The target is a phage protein from unclassified Ounavirinae, possibly a single domain of it.

Target sequence: MLSATEARLKSKAILESKYLGLQSEMQMSIDKAIENGDMTASIYGNFSSQGILHIEKVYTEAGYKVTKNSDLRGEKTITVNW

Starting nanobody, numbered sequentially along the chain: QVQLVESGGGLAKPGGSLRLSCVATGTLFNIILMGWYRQAPGKDRELVAEITRSGSTAYADSVKGRFTISRDDAKNAVYLQMSDLKSEDTAVYYCNILERPSPNIRRAVNNYWGQGTRVTVSS

The two are predicted to dock like this:
Amino acid sequence: MLSATEARLKSKAILESKYLGLQSEMQMSIDKAIENGDMTASIYGNFSSQGILHIEKVYTEAGYKVTKNSDLRGEKTITVNW
Amino acid sequence: QVQLVESGGGLAKPGGSLRLSCVATGTLFNIILMGWYRQAPGKDRELVAEITRSGSTAYADSVKGRFTISRDDAKNAVYLQMSDLKSEDTAVYYCNILERPSPNIRRAVNNYWGQGTRVTVSS
Repeated sequence: MLSATEARLKSKAILESKYLGLQSEMQMSIDKAIENGDMTASIYGNFSSQGILHIEKVYTEAGYKVTKNSDLRGEKTITVNW
Repeated sequence: QVQLVESGGGLAKPGGSLRLSCVATGTLFNIILMGWYRQAPGKDRELVAEITRSGSTAYADSVKGRFTISRDDAKNAVYLQMSDLKSEDTAVYYCNILERPSPNIRRAVNNYWGQGTRVTVSS
């Protein structure tokens, strides 16, 4: 029988795998910001709501302040600050 | 390095006009989107108008027909012509520019904000 704790861990692993590419793009933006001596990094594009929530959760848990903007065409900017 | 400087805010009467300007200091190469946001006291910041690199524009419903966004690529500038001003247009207006730092990094952007210019519309 699968415990609720095991079920949560399996679900978390699936979400992490599903959004690894998006997380990688945010990490690349962070790395470039660090190279420039900046303390903010952003990604822009057409993200699913679940993808946005995943990035927000991951980076908030890692200690970043996460903010979001929508443009008038439905594209989103996700910004992290440290 | 890059800084956005807004100007043109101030006091206006209902029905009046103001023209906001935003000029980038420094070099911008791959601008993908320019926009104006506003934030009224006690409210969230909202996007008012945007213009793409190709010149395509979009506006929030609350300002359609009254505001016009435009750009001057030679000056790295973006403008907001505001007409038929209303009291609900009272806010601090912020310039925003998104720049793609490299063509090979599809989603990463440099996200520049100005310090804001205050617009007050009162009788």

All structures and effects on binding here are computed predictions, plausible but not measured.

## Candidate 1: N110->Y

How does N110->Y, in the binder's CDR3 loop, affect the favourability of binding?

Prediction: It goes up. The asparagine has no stable partner, whereas the tyrosine just reaches target K32 and N36. Its larger ring probably covers some previously unused helix surface. This candidate becomes the current lead.

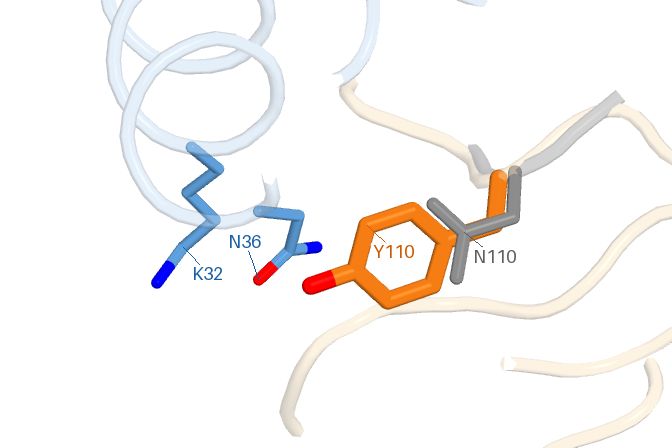
N110->Y near target K32 and N36, with the old side chain gray, the new one orange and target residues blue. The close-ups each come from a single predicted structure, whose polar contacts are dashed; the description keeps to bonds found in a majority of the models.

## Candidate 2: Y110->F

True or false: Y110->F, at the same position, weakens binding.

Prediction: False; binding hardly shifts. Phenylalanine still grazes target N36, though no longer K32. The ring therefore seems to matter more than the hydroxyl at this stage. The current lead keeps Y110.

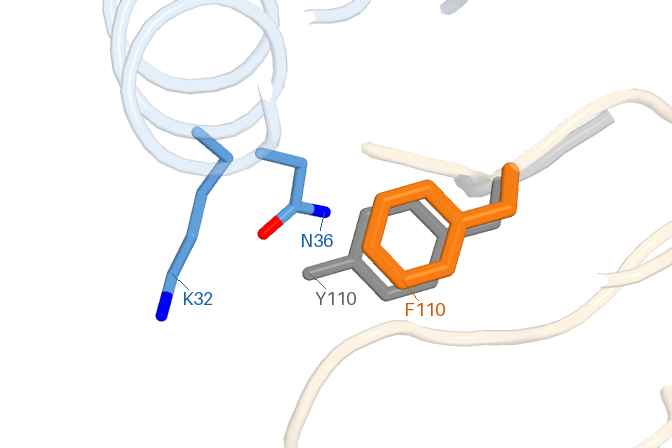
Y110->F beside target K32 and N36.

## Candidate 3: R107->Q

Does R107->Q, in CDR3, help or harm binding?

Prediction: It harms. Glutamine keeps the backbone hydrogen bond with target Y44 and still rests against E25 and F47, even adding a backbone hydrogen bond to E25. It loses contact with target I43, however, suggesting that the shorter side chain fills this site less well. R107 stays.

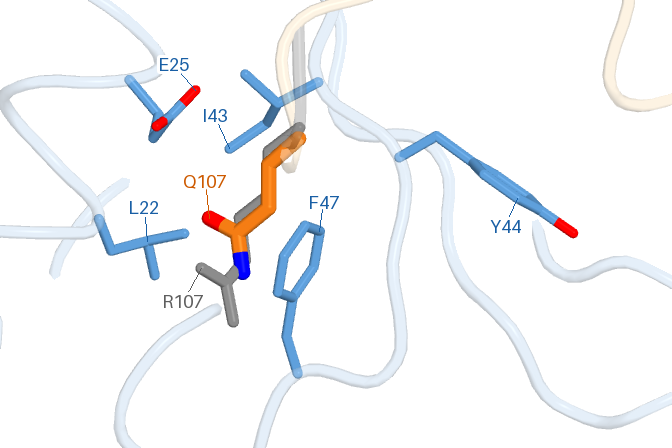
R107->Q among target L22, E25, I43, Y44 and F47.

## Candidate 4: S56->D

Would S56->D, in CDR2, compromise the binder's hold on the target?

Prediction: Unlikely; the hold probably stays the same. Serine hydrogen-bonds to target R73, while aspartate only brushes it. An opposite charge beside an arginine looks attractive, but no salt bridge appears in the model. The current lead retains S56.

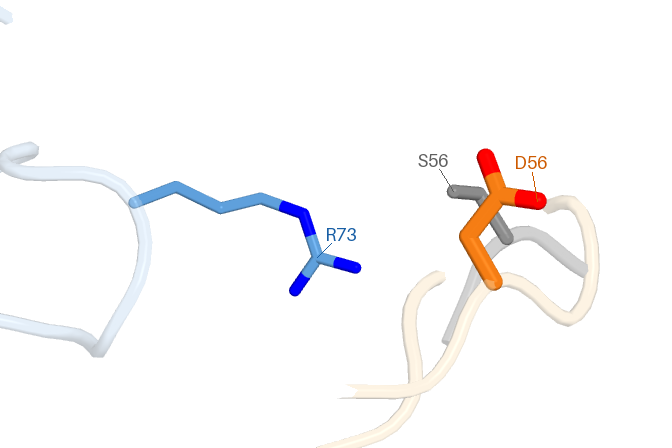
S56->D next to target R73.

## Candidate 5: A58->V

What happens to the favourability of binding with A58->V in CDR2?

Prediction: It goes down. Alanine sits against target L72, and valine touches R73 as well. Farther away, binder R106 gains a salt bridge with target E25, but binder V109 loses contact with target I43 and binder N111 loses its hydrogen bond to target S42. The extra bulk may nudge the whole nanobody out of its fit. A58 is kept.

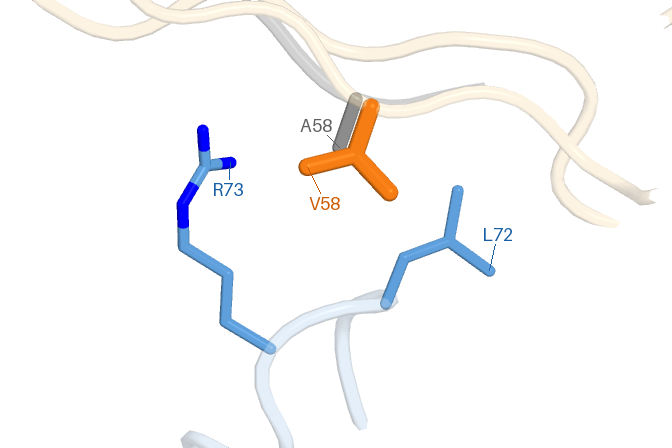
A58->V with target L72 and R73.

## Candidate 6: E50->T

True or false: E50->T, in CDR2, makes the nanobody a weaker binder.

Prediction: True, it becomes far weaker. Although close to the like charge of target D71, glutamate lies against D71 and L72, hydrogen-bonds to the L72 backbone and forms a salt bridge with target R73. With threonine, the binder cannot be placed reliably. That side chain is probably too short to reach these partners, and E50 stays.

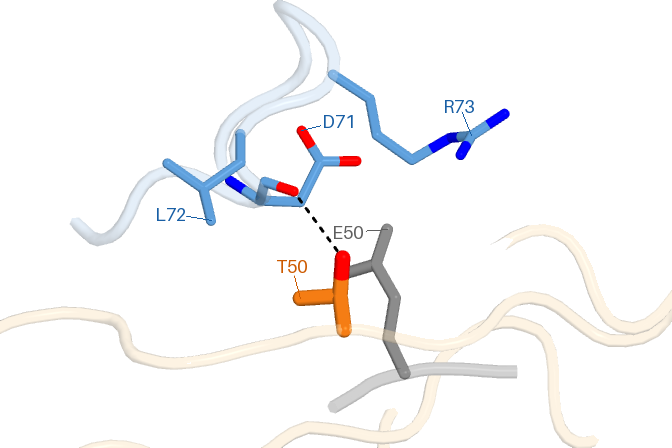
E50->T beside target D71, L72 and R73.

## Candidate 7: R100->F

Plainly put, does R100->F in CDR3 help or harm binding?

Prediction: It harms greatly. Arginine makes only glancing contact with target Y44, yet phenylalanine leaves the modelled complex without a dependable arrangement. So slight a contact does not explain the loss; the arginine may instead support the shape of its own loop. The change is dropped.

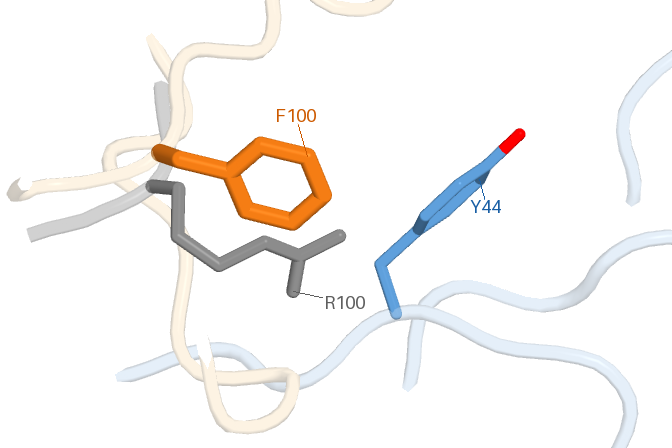
R100->F near target Y44.

## Candidate 8: N111->T

Is N111->T, in CDR3, likely to loosen the binder's hold?

Prediction: Yes, it probably loosens. Asparagine rests on target S42 and hydrogen-bonds to it, whereas threonine scarcely reaches it. Binder V109 also loses contact with target I43. The amide's reach seems to help seat the loop along this target strand, and N111 remains.

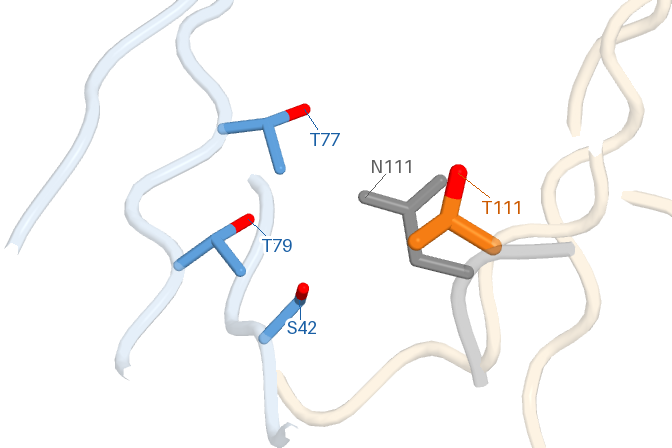
N111->T with target S42, T77 and T79.

## Candidate 9: P101->H

How is the favourability of binding affected by P101->H in CDR3?

Prediction: It is essentially unaffected. Histidine settles against target K32, which proline only skims. Binder R107 also gains a salt bridge and a backbone hydrogen bond to target E25. These added contacts bring no clear predicted benefit, so the current lead keeps P101.

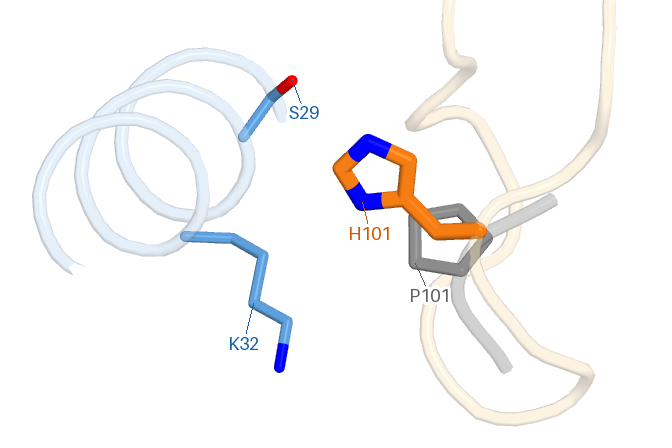
P101->H near target S29 and K32.

## Candidate 10: I32->K

True or false: I32->K, in the binder's CDR1, weakens binding.

Prediction: True, it becomes weaker. Both side chains lie against target Y44, and binder R107 even gains a salt bridge and a backbone hydrogen bond to target E25. The contacts alone do not explain the decline, but partly burying a charge in place of a hydrophobic group could be costly. I32 stays.

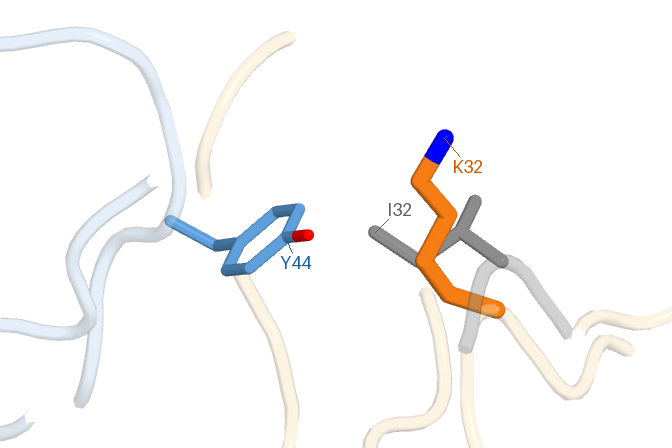
Binder I32->K beside target Y44.

## Candidate 11: E50->I

Is E50->I, in CDR2, a help or a harm to binding?

Prediction: A large harm. Isoleucine can supply neither glutamate's hydrogen bond to the target L72 backbone nor its salt bridge with target R73, and no trustworthy binding geometry emerges. Together with threonine, this suggests that short, branched side chains suit the position poorly. E50 is retained.

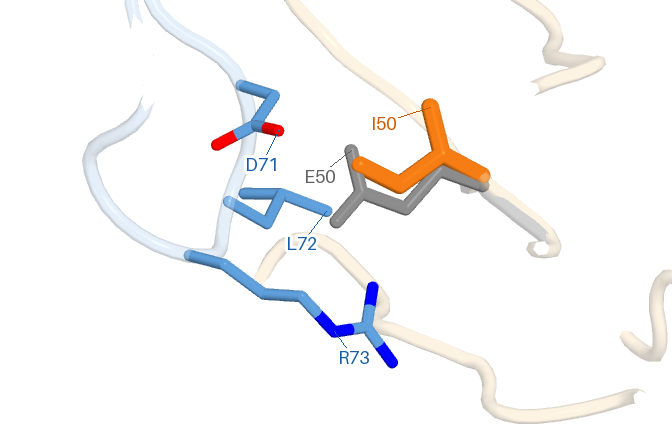
E50->I, laid onto the earlier design's pose, with target D71, L72 and R73.

## Candidate 12: R106->E

Would R106->E, in CDR3, compromise the hold on the target?

Prediction: Yes, and severely. Arginine only lightly touches target E25 and Y44, but with glutamate the binder's placement becomes uncertain. Reversing the charge may set up repulsion with target E25, though there is no reliable structure to confirm this. The current lead keeps R106.

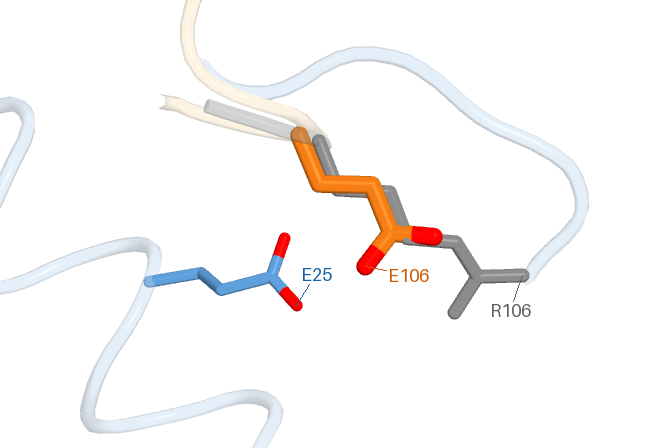
R106->E near target E25.

## Candidate 13: P101->L

What does P101->L, in CDR3, do to the favourability of binding?

Prediction: It raises it. Leucine turns proline's faint contact with target K32 into proper packing. Binder R107 gains a salt bridge to target E25, and the backbones of binder R107 and A108 both hydrogen-bond to that residue. Histidine gives the same gains except the A108 bond, so the advantage may lie there or in leucine's hydrophobic fit against the lysine's carbon chain. This becomes the current lead, carrying Y110 and L101.

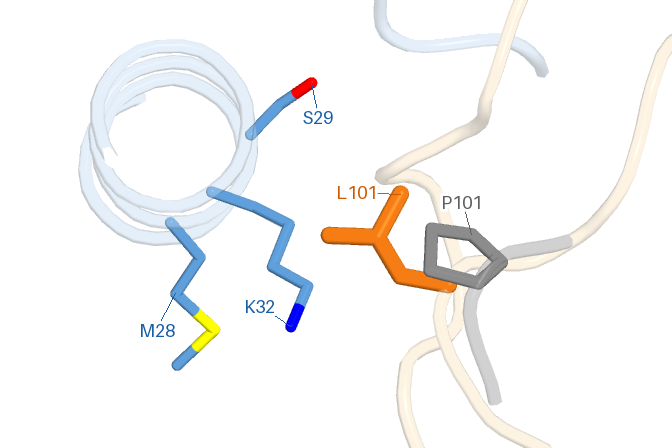
P101->L with target M28, S29 and K32.

## Candidate 14: L101->D

True or false: L101->D makes the nanobody a weaker binder.

Prediction: True, binding weakens. Aspartate stays against target K32 and adds a salt bridge to it, while binder N111 picks up target T77. However, binder A108 loses its hydrogen bond to target E25 and its contact with S29, and binder L33 loses its packing against target Y44. The charge pair apparently cannot make up for the fit that leucine provides. L101 stays.

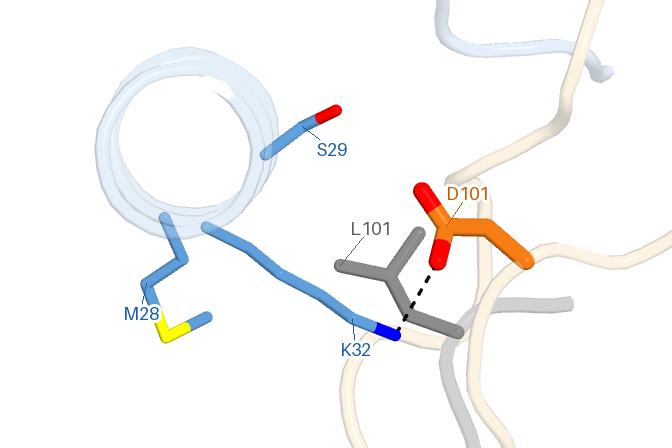
L101->D beside target M28, S29 and K32.

## Candidate 15: E50->W

Does E50->W, in CDR2, help binding or harm it?

Prediction: It harms it greatly. Tryptophan leans on target R73 but gives up the salt bridge and the contacts with target D71 and L72. In the binder's framework, Y37 loses a hydrogen bond to target N69 and L47 loses contact with target D71. CDR3 gains some contacts, but its R107 parts from target I43. The bulky ring probably shifts the interface, and E50 is kept.

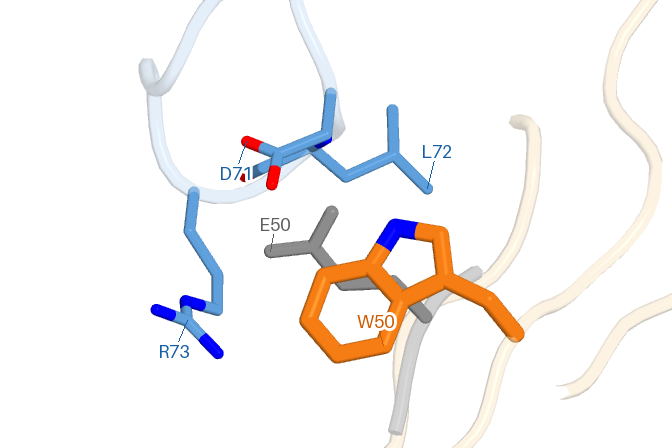
E50->W among target D71, L72 and R73.

## Candidate 16: R107->Y

Is R107->Y, in CDR3, likely to compromise the binder's hold?

Prediction: No; the hold probably tightens. Tyrosine gives up the salt bridge with target E25 but keeps both backbone hydrogen bonds and the packing against target L22, E25, I43 and F47. Given glutamine's result, filling this largely hydrophobic site seems to count for more than charge.

Elsewhere, binder L101 reaches target M28, and binder E50 rests against target R73 and hydrogen-bonds to its backbone. Binder Y37 and V109 lose hydrogen bonds to target N69 and S42 respectively, and binder A108 loses contact with target S29. Y107 joins L101 and Y110 in the current lead.

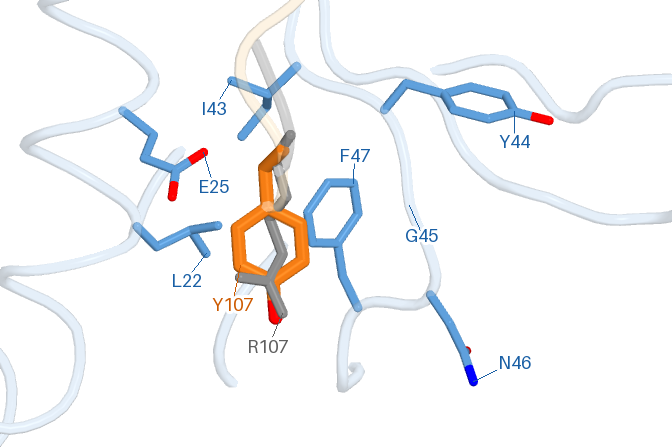
R107->Y with target residues including L22, E25, I43, Y44 and F47.

## Candidate 17: E50->Q

How does the favourability of binding respond to E50->Q in CDR2?

Prediction: It stays about level. Glutamine keeps the packing against target D71 and L72, replaces the like-charge encounter with a hydrogen bond to D71, and bonds to the backbone of target L72 instead of R73. Since threonine, isoleucine and tryptophan all fare badly in earlier leads, length and a polar tip appear more important than negative charge. E50 remains.

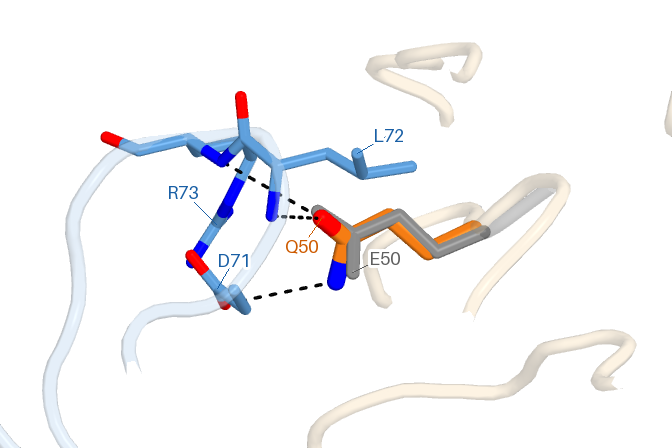
E50->Q with target D71, L72 and R73.

## Candidate 18: V109->I

True or false: V109->I, in CDR3, weakens binding.

Prediction: False; there is little difference. Both residues lie against target S42, I43 and Y44 and make a backbone hydrogen bond to target S29. The extra carbon seems to fit without finding a new partner. The current lead keeps V109.

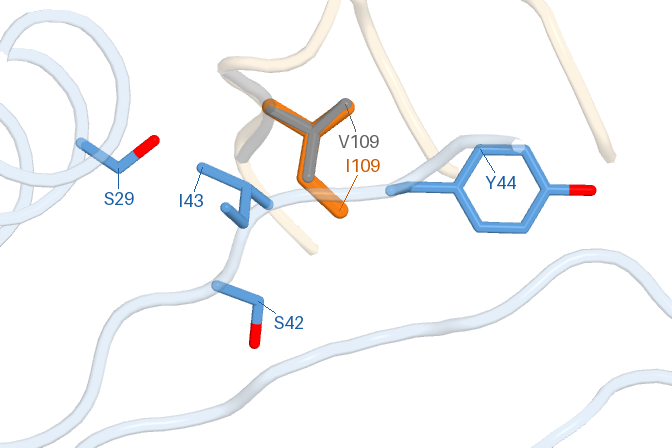
V109->I near target S29, S42, I43 and Y44.

## What the predictions favour

The best design is candidate 16, with P101->L/R107->Y/N110->Y. It is predicted to bind far better than the starting nanobody, and its interface is modelled with confidence.

Final sequence: QVQLVESGGGLAKPGGSLRLSCVATGTLFNIILMGWYRQAPGKDRELVAEITRSGSTAYADSVKGRFTISRDDAKNAVYLQMSDLKSEDTAVYYCNILERLSPNIRYAVYNYWGQGTRVTVSS

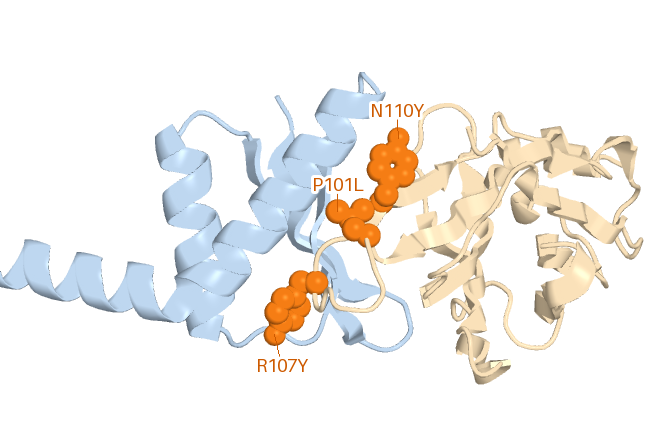
The final complex, with the target pale blue, the binder pale orange and the changed side chains as orange spheres.

The predictions favour a CDR3 with substantial hydrophobic or aromatic side chains: leucine at 101 against target M28 and K32, tyrosine at 107 against target L22, E25, I43 and F47, and a ring at 110. In the final model, Y110 lies on target K32, N36 and D38 and hydrogen-bonds to the last two. Along the target strand from S42 to Y44, the binder does well with valine or isoleucine at 109, asparagine at 111 and isoleucine at 32.

Facing target D71 to R73, the predictions favour glutamate or glutamine at binder position 50 and a small alanine at 58. They also favour keeping binder R100 and R106, however light their contacts look. They argue against short branched or bulky aromatic residues at 50, valine at 58, shorter side chains at 107 and 111, lysine at 32, and acidic residues at 101 or 106, even where a new salt bridge forms.